# Changing a minibinder against a MarR-family regulator

An arginine on one of the target's helices is the landmark of this site, with several of the starting binder's aspartates gathered around it. The target is a DNA-binding transcriptional regulator of the MarR family from Actinomycetes, possibly just one domain of it. All structures and shifts in binding here come from computation, and no experiment has checked them.

Target: MSGNEGSPDTAVSARRLSIAITRLRSRLRAEAGLHATGLSISQLAVLQQVVDDGPVTAAYLAAAQHVSPQSIAQNLAVLKDEGLVRAGRDPQDGRKILITAADSGRRLLTTLQTSRKVFLAGAIDALVPSEERPDLDKAIELLERLAAADLGDRRDGTA

Starting binder, 63 residues: MDPLDLMQDALESGDPDNPADREKFERVYKAAGFSEEAFKGRSPEELRANIANMYVNLSKIFD

Co-folded model of the target and the binder:
């Protein structure tokens, strides 16, 4: 086992890699434009839940998020005022108010997700010269390999 | 500190029943812009569950 997992260099590399990933992820989140939306973190979380689970009631959202009905009502009021969600009576039960995502709400979330990619592409263009692009490609392949590791295969008893 | 990093740290290491760790959950709410009224008096389990739900939803946007 010449310098494998017992190597101090491997441990140093693992720590440095973990730190680098965390720092890059934090920067990408910061560049996604969170503050440019004018929405709070809580309001964005509600919007995402409505996109995933809608049509839903406000009571469903309060239970799912483990907050008071008043807290959900306040967040939904903002989202409705911004045109990001809609509220309407259930045709099958007129006492029931259903919340759905509007197209603008779906587009806002897609825009935030896309903004992260745009920032990263611009950073690559500015900071990774063309002669280093193969190194970047190799780094991506290694990260994908590490992320896809299937420890179940290594536990296969055939060896 | 990035609010999602605070959420992740609180979820991985925080025990809502340990007084020293409860501050981690409160830091998340403060970073998210909640007033103390939003989390004061709530059960530790509700605080953690809310943070976990927010983390999942926000990760779909920002991760």
């Amino acid at each position: 086992m010449s310098g494998n997992e017992g190597s101090p260099d491997t441990a140093v590399s693992a720590r440095r890699l973990s730190i680098a990933i965390t720092r890059l992820r934090s920067r990408l989140r910061a560049e996604a434009g969170l503050h440019a939306t004018g929405l709070s973190i809580s309001q964005l979380a509600v919007l995402q839940q409505v996109v995933d689970d809608g049509p839903v009631t406000a009571a469903y959202l309060a239970a799912a998020q483990h907050v008071s009905p008043q807290s959900i009502a306040q967040n939904l009021a903002v989202l409705k005022d911004e045109g990001l969600v809609r509220a309407g009576r259930d045709p099958q039960d007129g006492r029931k108010i259903l919340i759905t995502a509007a197209d603008s709400g779906r587009r806002l979330l897609t825009t935030l997700q896309t903004s992260r990619k745009v920032f990263l592409a611009g950073a690559i263009d500015a900071l990774v010269p063309s002669e280093e692009r193969p190194d970047l490609d190799k780094a991506i392949e290694l990260l994908e390999r590490l992320a896809a590791a299937d420890l179940g295969d290594r536990r296969d008893g055939t060896a | 500190m990035d609010p999602l990093d605070l959420m992740q740290d609180a979820l991985e290491s925080g025990d809502p029943d340990n007084p020293a760790d409860r501050e981690k959950f409160e830091r998340v709410y403060k970073a998210a812009g909640f007033s103390e009224e939003a989390f004061k008096g709530r059960s530790p389990e509700e605080l953690r569950a809310n943070i976990a739900n927010m983390y999942v939803n926000l990760s779909k946007i920002f991760d």

That arginine is target R29, which forms salt bridges with binder D2, D5 and D63. The binder's third helix lays L58, I61 and F62 across a hydrophobic patch that includes target L34, I41, L44, A45, L109 and L112. Earlier in that helix, binder N50, N53 and N57 face a more polar surface around target Q49, Q65 and H66.

Each step changes the binder and is compared with the running best, initially the starting design.

## Step 1: L4W

L4W is predicted to impair binding. Tryptophan rests against target R29 as this first-helix leucine did, but binder D2 no longer packs against that arginine and binder D63 loses its salt bridge to it. The large ring probably crowds its neighbours.

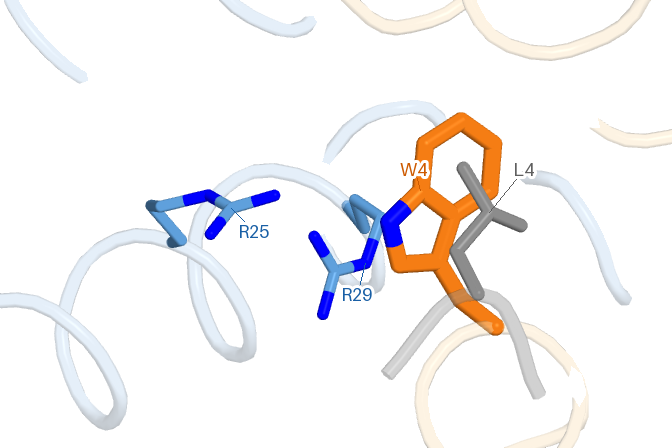
L4W beside target R25 and R29, with the old side chain gray, the new one orange and target residues blue. Here and below, any dashes link polar atoms that lie close in one sampled model; the discussion ignores those that don't recur across predictions.

## Step 2: Q8M

With Q8M, the prediction is impaired binding. The first-helix glutamine only grazes target R25, and methionine finds no lasting contact. A polar group may suit this exposed spot near an arginine better.

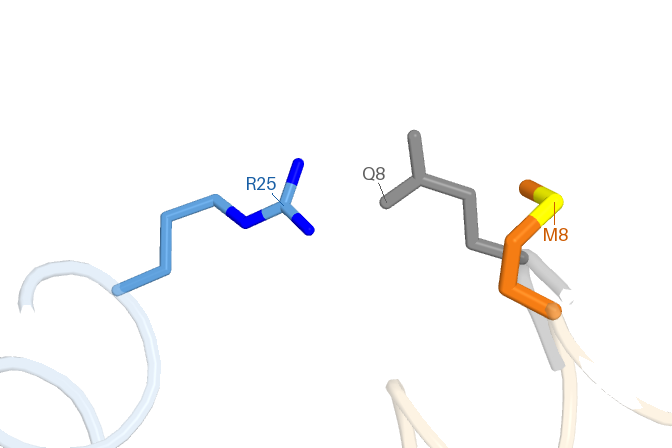
Q8M with target R25.

## Step 3: Q8I

Q8I is also predicted to impair binding. Isoleucine brushes target R25 much as glutamine does, so contacts alone don't explain the result, though it fits a preference for polar side chains here.

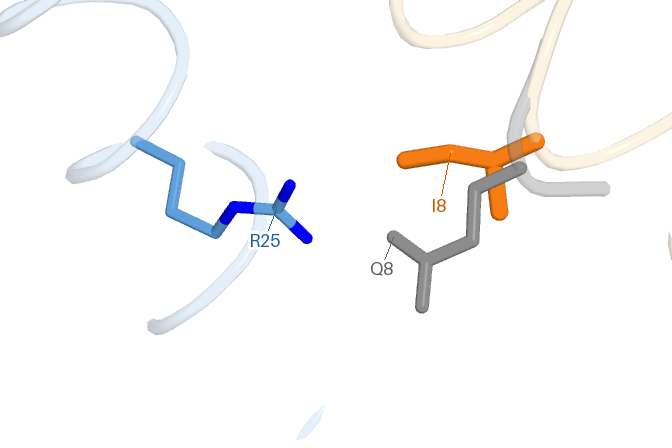
Target R25 and the Q8I change.

## Step 4: L58M

Predicted binding is impaired by L58M. Methionine covers the same target residues as leucine, I41, L44 and A45, and binder F62 even gains contact with target L112. The contacts show no obvious defect; perhaps the more flexible chain costs more to hold in place.

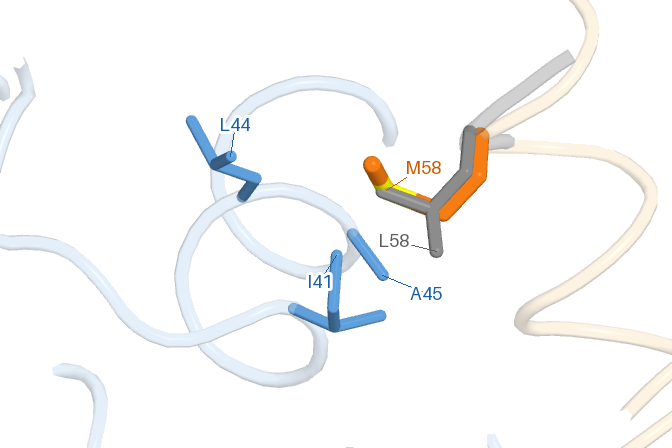
L58M against target I41, L44 and A45.

## Step 5: N50Q

N50Q is expected to impair binding. Glutamine still packs against target H66 and V67 but loses asparagine's hydrogen bond to the backbone of target Q65. Binder N53 and M54 also lose packing, against target Q65 and A45 respectively, suggesting that the longer side chain disturbs how the third helix sits.

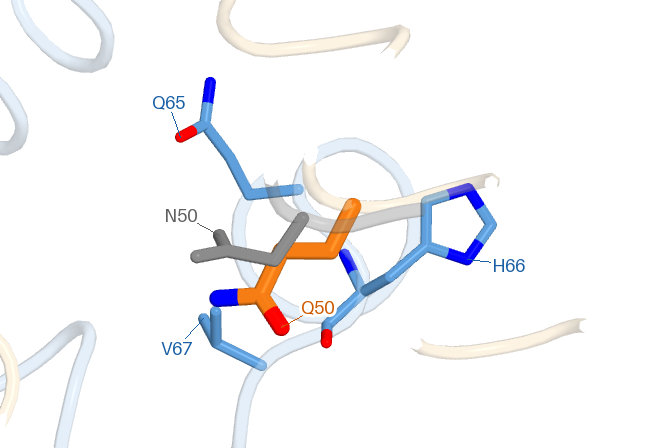
N50Q near target Q65, H66 and V67.

## Step 6: D63E

The computed effect of D63E is to impair binding. The binder's last residue keeps its backbone hydrogen bond to target R116 but loses the salt bridge to target R29. The charge is the same, so the extra length is the likely problem.

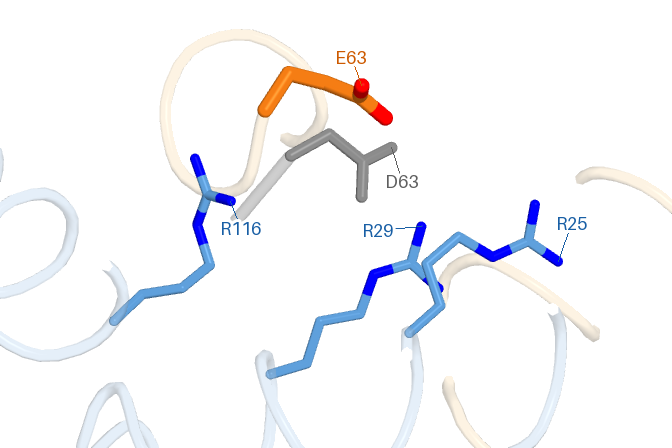
D63E among target R25, R29 and R116.

## Step 7: N50V/N57D

Together, N50V/N57D are predicted to impair binding severely. Valine cannot make the side-chain hydrogen bond to the backbone of target Q65. Binder D57 trades a hydrogen bond with target Q49 for one with target Q65, and brings a negative charge close to target D52. Repulsion is a plausible cause, but neither change is tested alone.

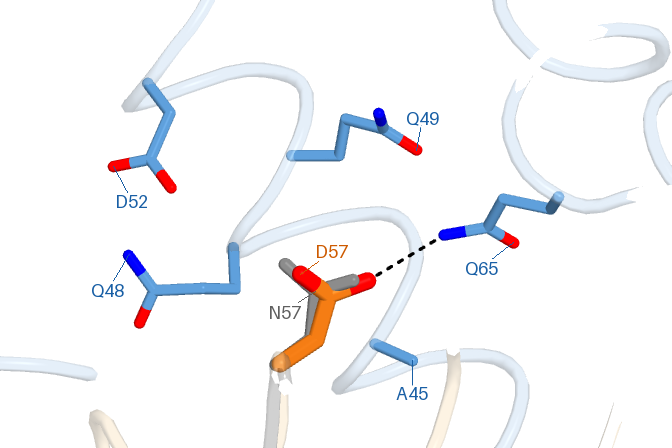
N57D with target A45, Q48, Q49, D52 and Q65.

## Step 8: F34Y/D63G

F34Y/D63G is predicted to improve binding and becomes the running best. In the loop after the binder's second helix, tyrosine packs against target S42 as phenylalanine did. Glycine at the C-terminus gives up aspartate's salt bridge and its bond to target R116, and hydrogen-bonds to target R29 through its backbone instead.

The binder's N-terminus adjusts too: D2 hydrogen-bonds to target S26, P3 reaches target H35, and L4 meets target L34. A smaller last residue may let this end settle, although the gain belongs to the pair.

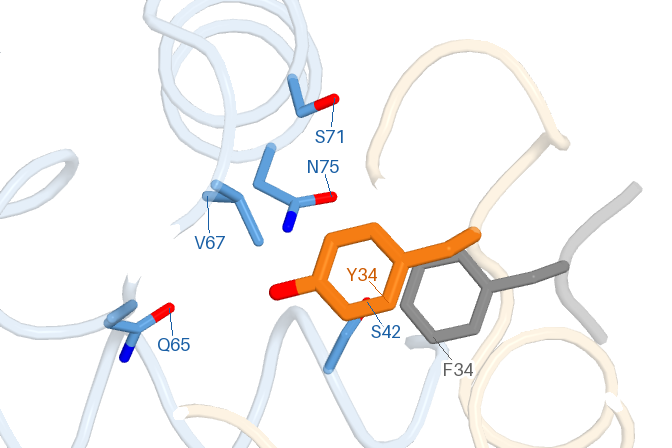
F34Y with target S42, Q65, V67, S71 and N75.

## Step 9: R42V/F62I

R42V/F62I leaves predicted binding about the same and is not kept. Valine loses the loop arginine's contact with target V67. Isoleucine keeps phenylalanine's contacts with target A32, L34 and R116, but leaves target L44 and L112 for R29. New interactions, including a salt bridge from binder D5 to target R25, may offset the losses.

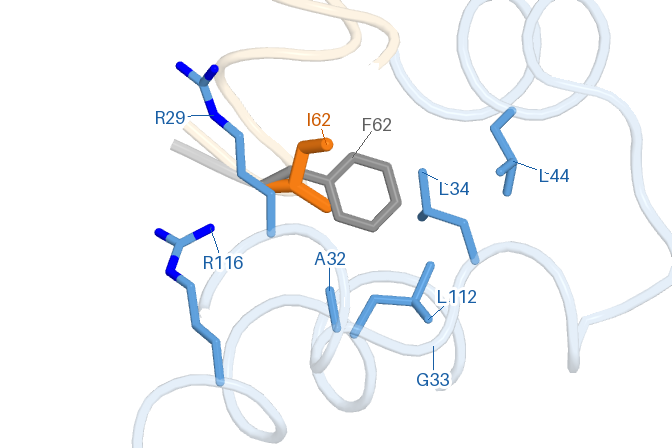
F62I with target R29, A32, G33, L34, L44, L112 and R116.

## Step 10: E37D

No real shift in binding is predicted for E37D, so the running best stands. Neither acid makes a lasting target contact from this binder loop, and the charge is conserved.

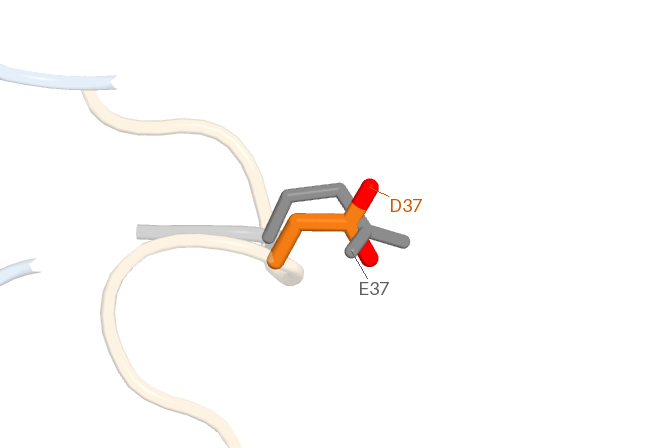
E37D, with no target residue near enough to draw.

## Step 11: L4I

L4I is predicted to improve binding and is carried forward with F34Y/D63G. Isoleucine stays against target R29 but drops leucine's contact with target L34, while binder D2 and P3 lose their links to target S26 and H35. These contacts don't explain the gain. Given the tryptophan result, a compact branched shape may simply fit better here.

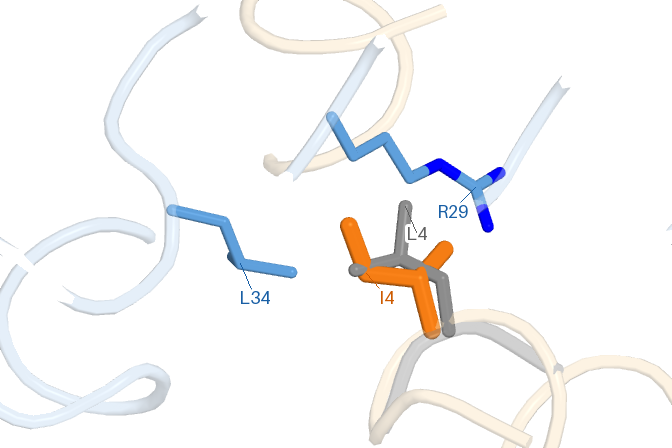
L4I beside target R29 and L34.

## Step 12: L6A

Predicted binding holds about level with L6A, which is not adopted. Neither side chain holds a target contact from this first-helix position. A few contacts appear elsewhere, including the hydrogen bond from binder D2 to target S26, without a net benefit.

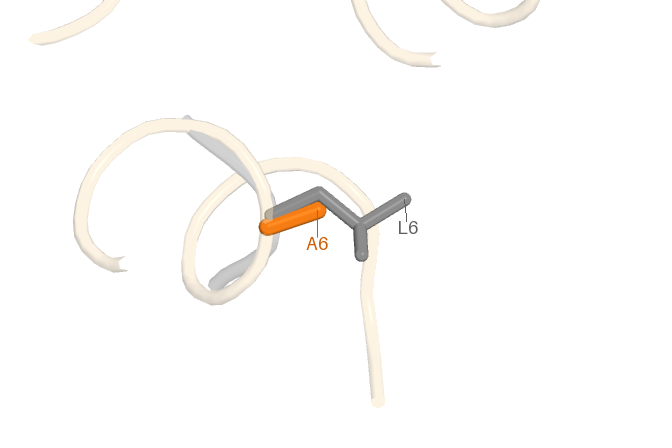
L6A, with no target residue within drawing range.

## Step 13: D5I

D5I is predicted to impair binding. In the running best, this aspartate forms salt bridges with target R25 and R29 and a hydrogen bond with target S26. Isoleucine can do neither and only skims target T22, S26 and R29. The loss of a carboxylate between the arginines is the likely explanation.

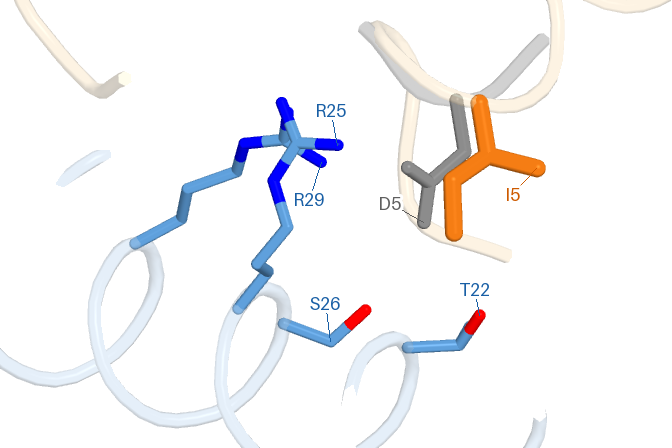
D5I facing target T22, R25, S26 and R29.

## Step 14: Q8E

For Q8E, predicted binding is essentially unchanged, and glutamine stays. Glutamate turns a glancing contact with target R25 into a salt bridge. An exposed ion pair often gains little over the interactions with water that it replaces, which may be the case here.

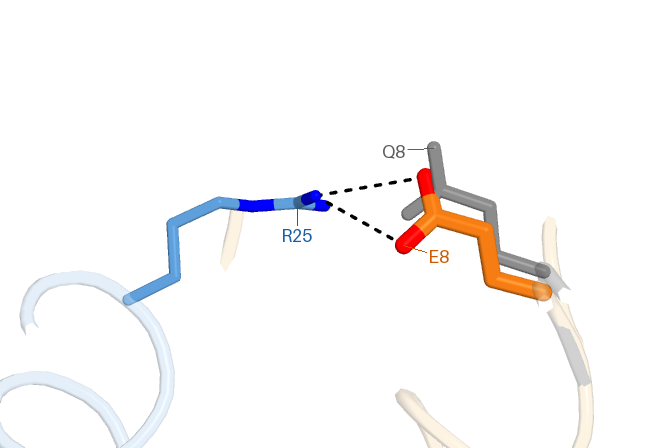
Q8E next to target R25.

## Step 15: G63W

A large impairment of binding is predicted for G63W. Tryptophan packs against target R25 and L28, and binder Q8 and Y55 gain hydrogen bonds to target R25. However, glycine's backbone bond to target R29 disappears, as does binder D2's contact with target L34. As with glutamate, a bigger last residue seems to disrupt the arrangement around target R29.

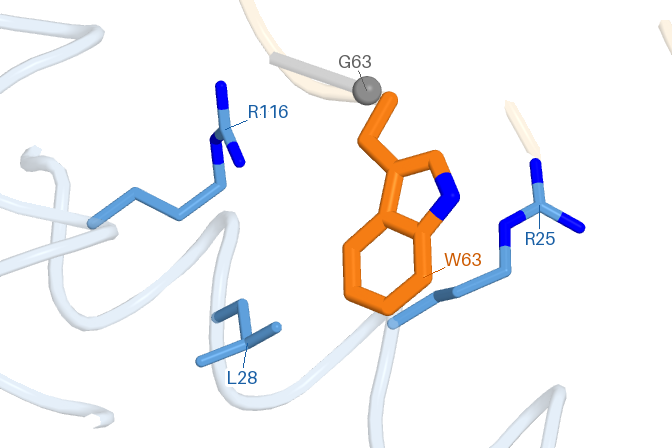
G63W with target R25, L28 and R116.

## Step 16: Y34A

Y34A is predicted to make little difference to binding, and tyrosine is retained. Alanine loses the ring's packing against target S42 and V67, and binder A32 loses its backbone hydrogen bonds with target S42. Meanwhile, binder I4 gains contact with target L34, and binder N50 bonds to the backbone of target Q65. The ring looks dispensable in this background, which hints that D63G mattered more in step 8 without establishing it.

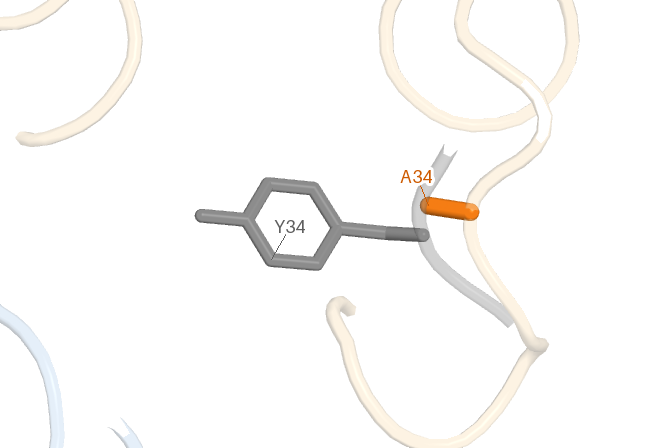
Y34A, with the old binder laid onto the new pose and no target residue close enough to draw.

## Step 17: N50G

N50G is predicted to improve binding and joins the running best. Asparagine packed against target Q65 and V67, whereas glycine only just reaches target A64, Q65 and H66. Binder A49 and N53 lose contacts nearby, but binder Y29 gains a hydrogen bond to the backbone of target Q65. Farther away, binder I4 meets target L34 and binder Q8 bonds to target R25.

Glycine usually costs a helix some stability, so the benefit may lie in making room against the target. That reading also fits the poorer predictions for designs with glutamine or valine here.

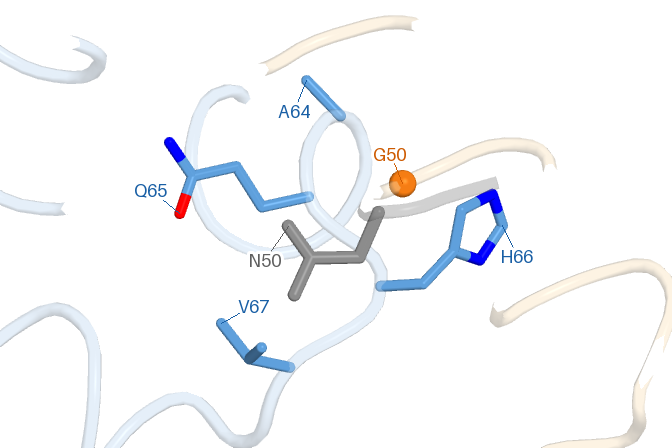
N50G near target A64, Q65, H66 and V67.

## Step 18: A32R/L58Q

Binding is predicted to be greatly impaired by A32R/L58Q. Both new side chains touch target I41 and hydrogen-bond to its backbone. However, binder R32, in the second helix, loses alanine's backbone-to-backbone bond with target S42, and binder Q58 loses leucine's packing against target L44 and A45. Polar groups probably suit this hydrophobic patch poorly, though the blame cannot be divided between the changes.

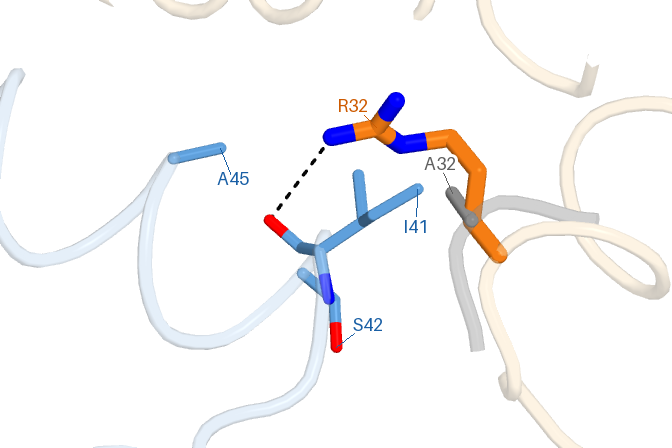
A32R with target I41, S42 and A45.

## Step 19: Q8H

Q8H has no appreciable predicted effect on binding and is not kept. Histidine makes no lasting target contact, giving up the hydrogen bond glutamine now has with target R25. Polarity seems to matter more at this position than any particular bond.

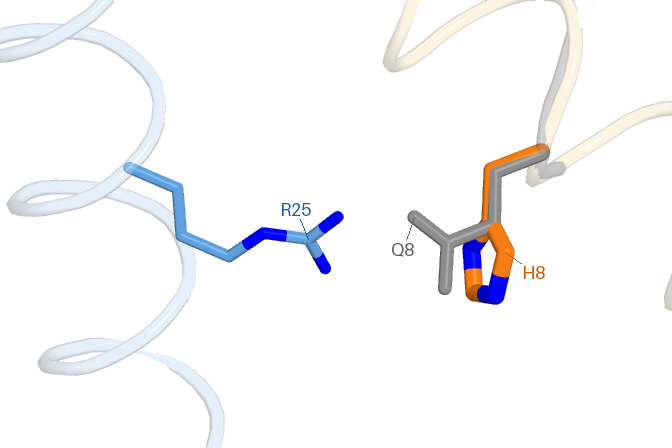
Q8H and target R25.

## The overall best design

The best design comes from step 17 and carries L4I/F34Y/N50G/D63G. It is predicted to bind far better than the starting design, and its interface is modelled with confidence.

Final binder: MDPIDLMQDALESGDPDNPADREKFERVYKAAGYSEEAFKGRSPEELRAGIANMYVNLSKIFG

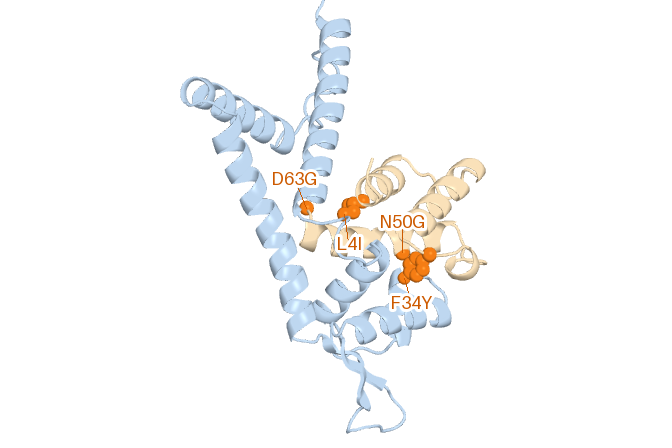
The final complex, with the target pale blue, the binder pale orange and side chains that differ from the start as orange spheres.

## What this target wants from a binder

The predictions favor a hydrophobic third-helix face, with binder L58, I61 and F62 covering target I41, L44, A45, L109 and L112. Leucine is preferred to methionine at binder position 58, while I61 is never varied. Isoleucine at binder position 62 is tolerated alongside R42V.

Around target R25, S26 and R29, they favor aspartate at binder position 5, isoleucine at 4 and a polar residue at 8. Glycine is favored at binder position 50, beside target Q65 and H66, and appears to suit position 63, although it arrives there together with F34Y. Binder positions 6, 34 and 37 tolerate the smaller residues tried.

The predictions argue against bulk at binder positions 4, 50 and 63, and against hydrophobic residues at 5 and 8. With less certainty, since the evidence comes from paired changes, they also argue against an acid at binder position 57 near target D52, and against long polar side chains at binder positions 32 and 58 beside target I41.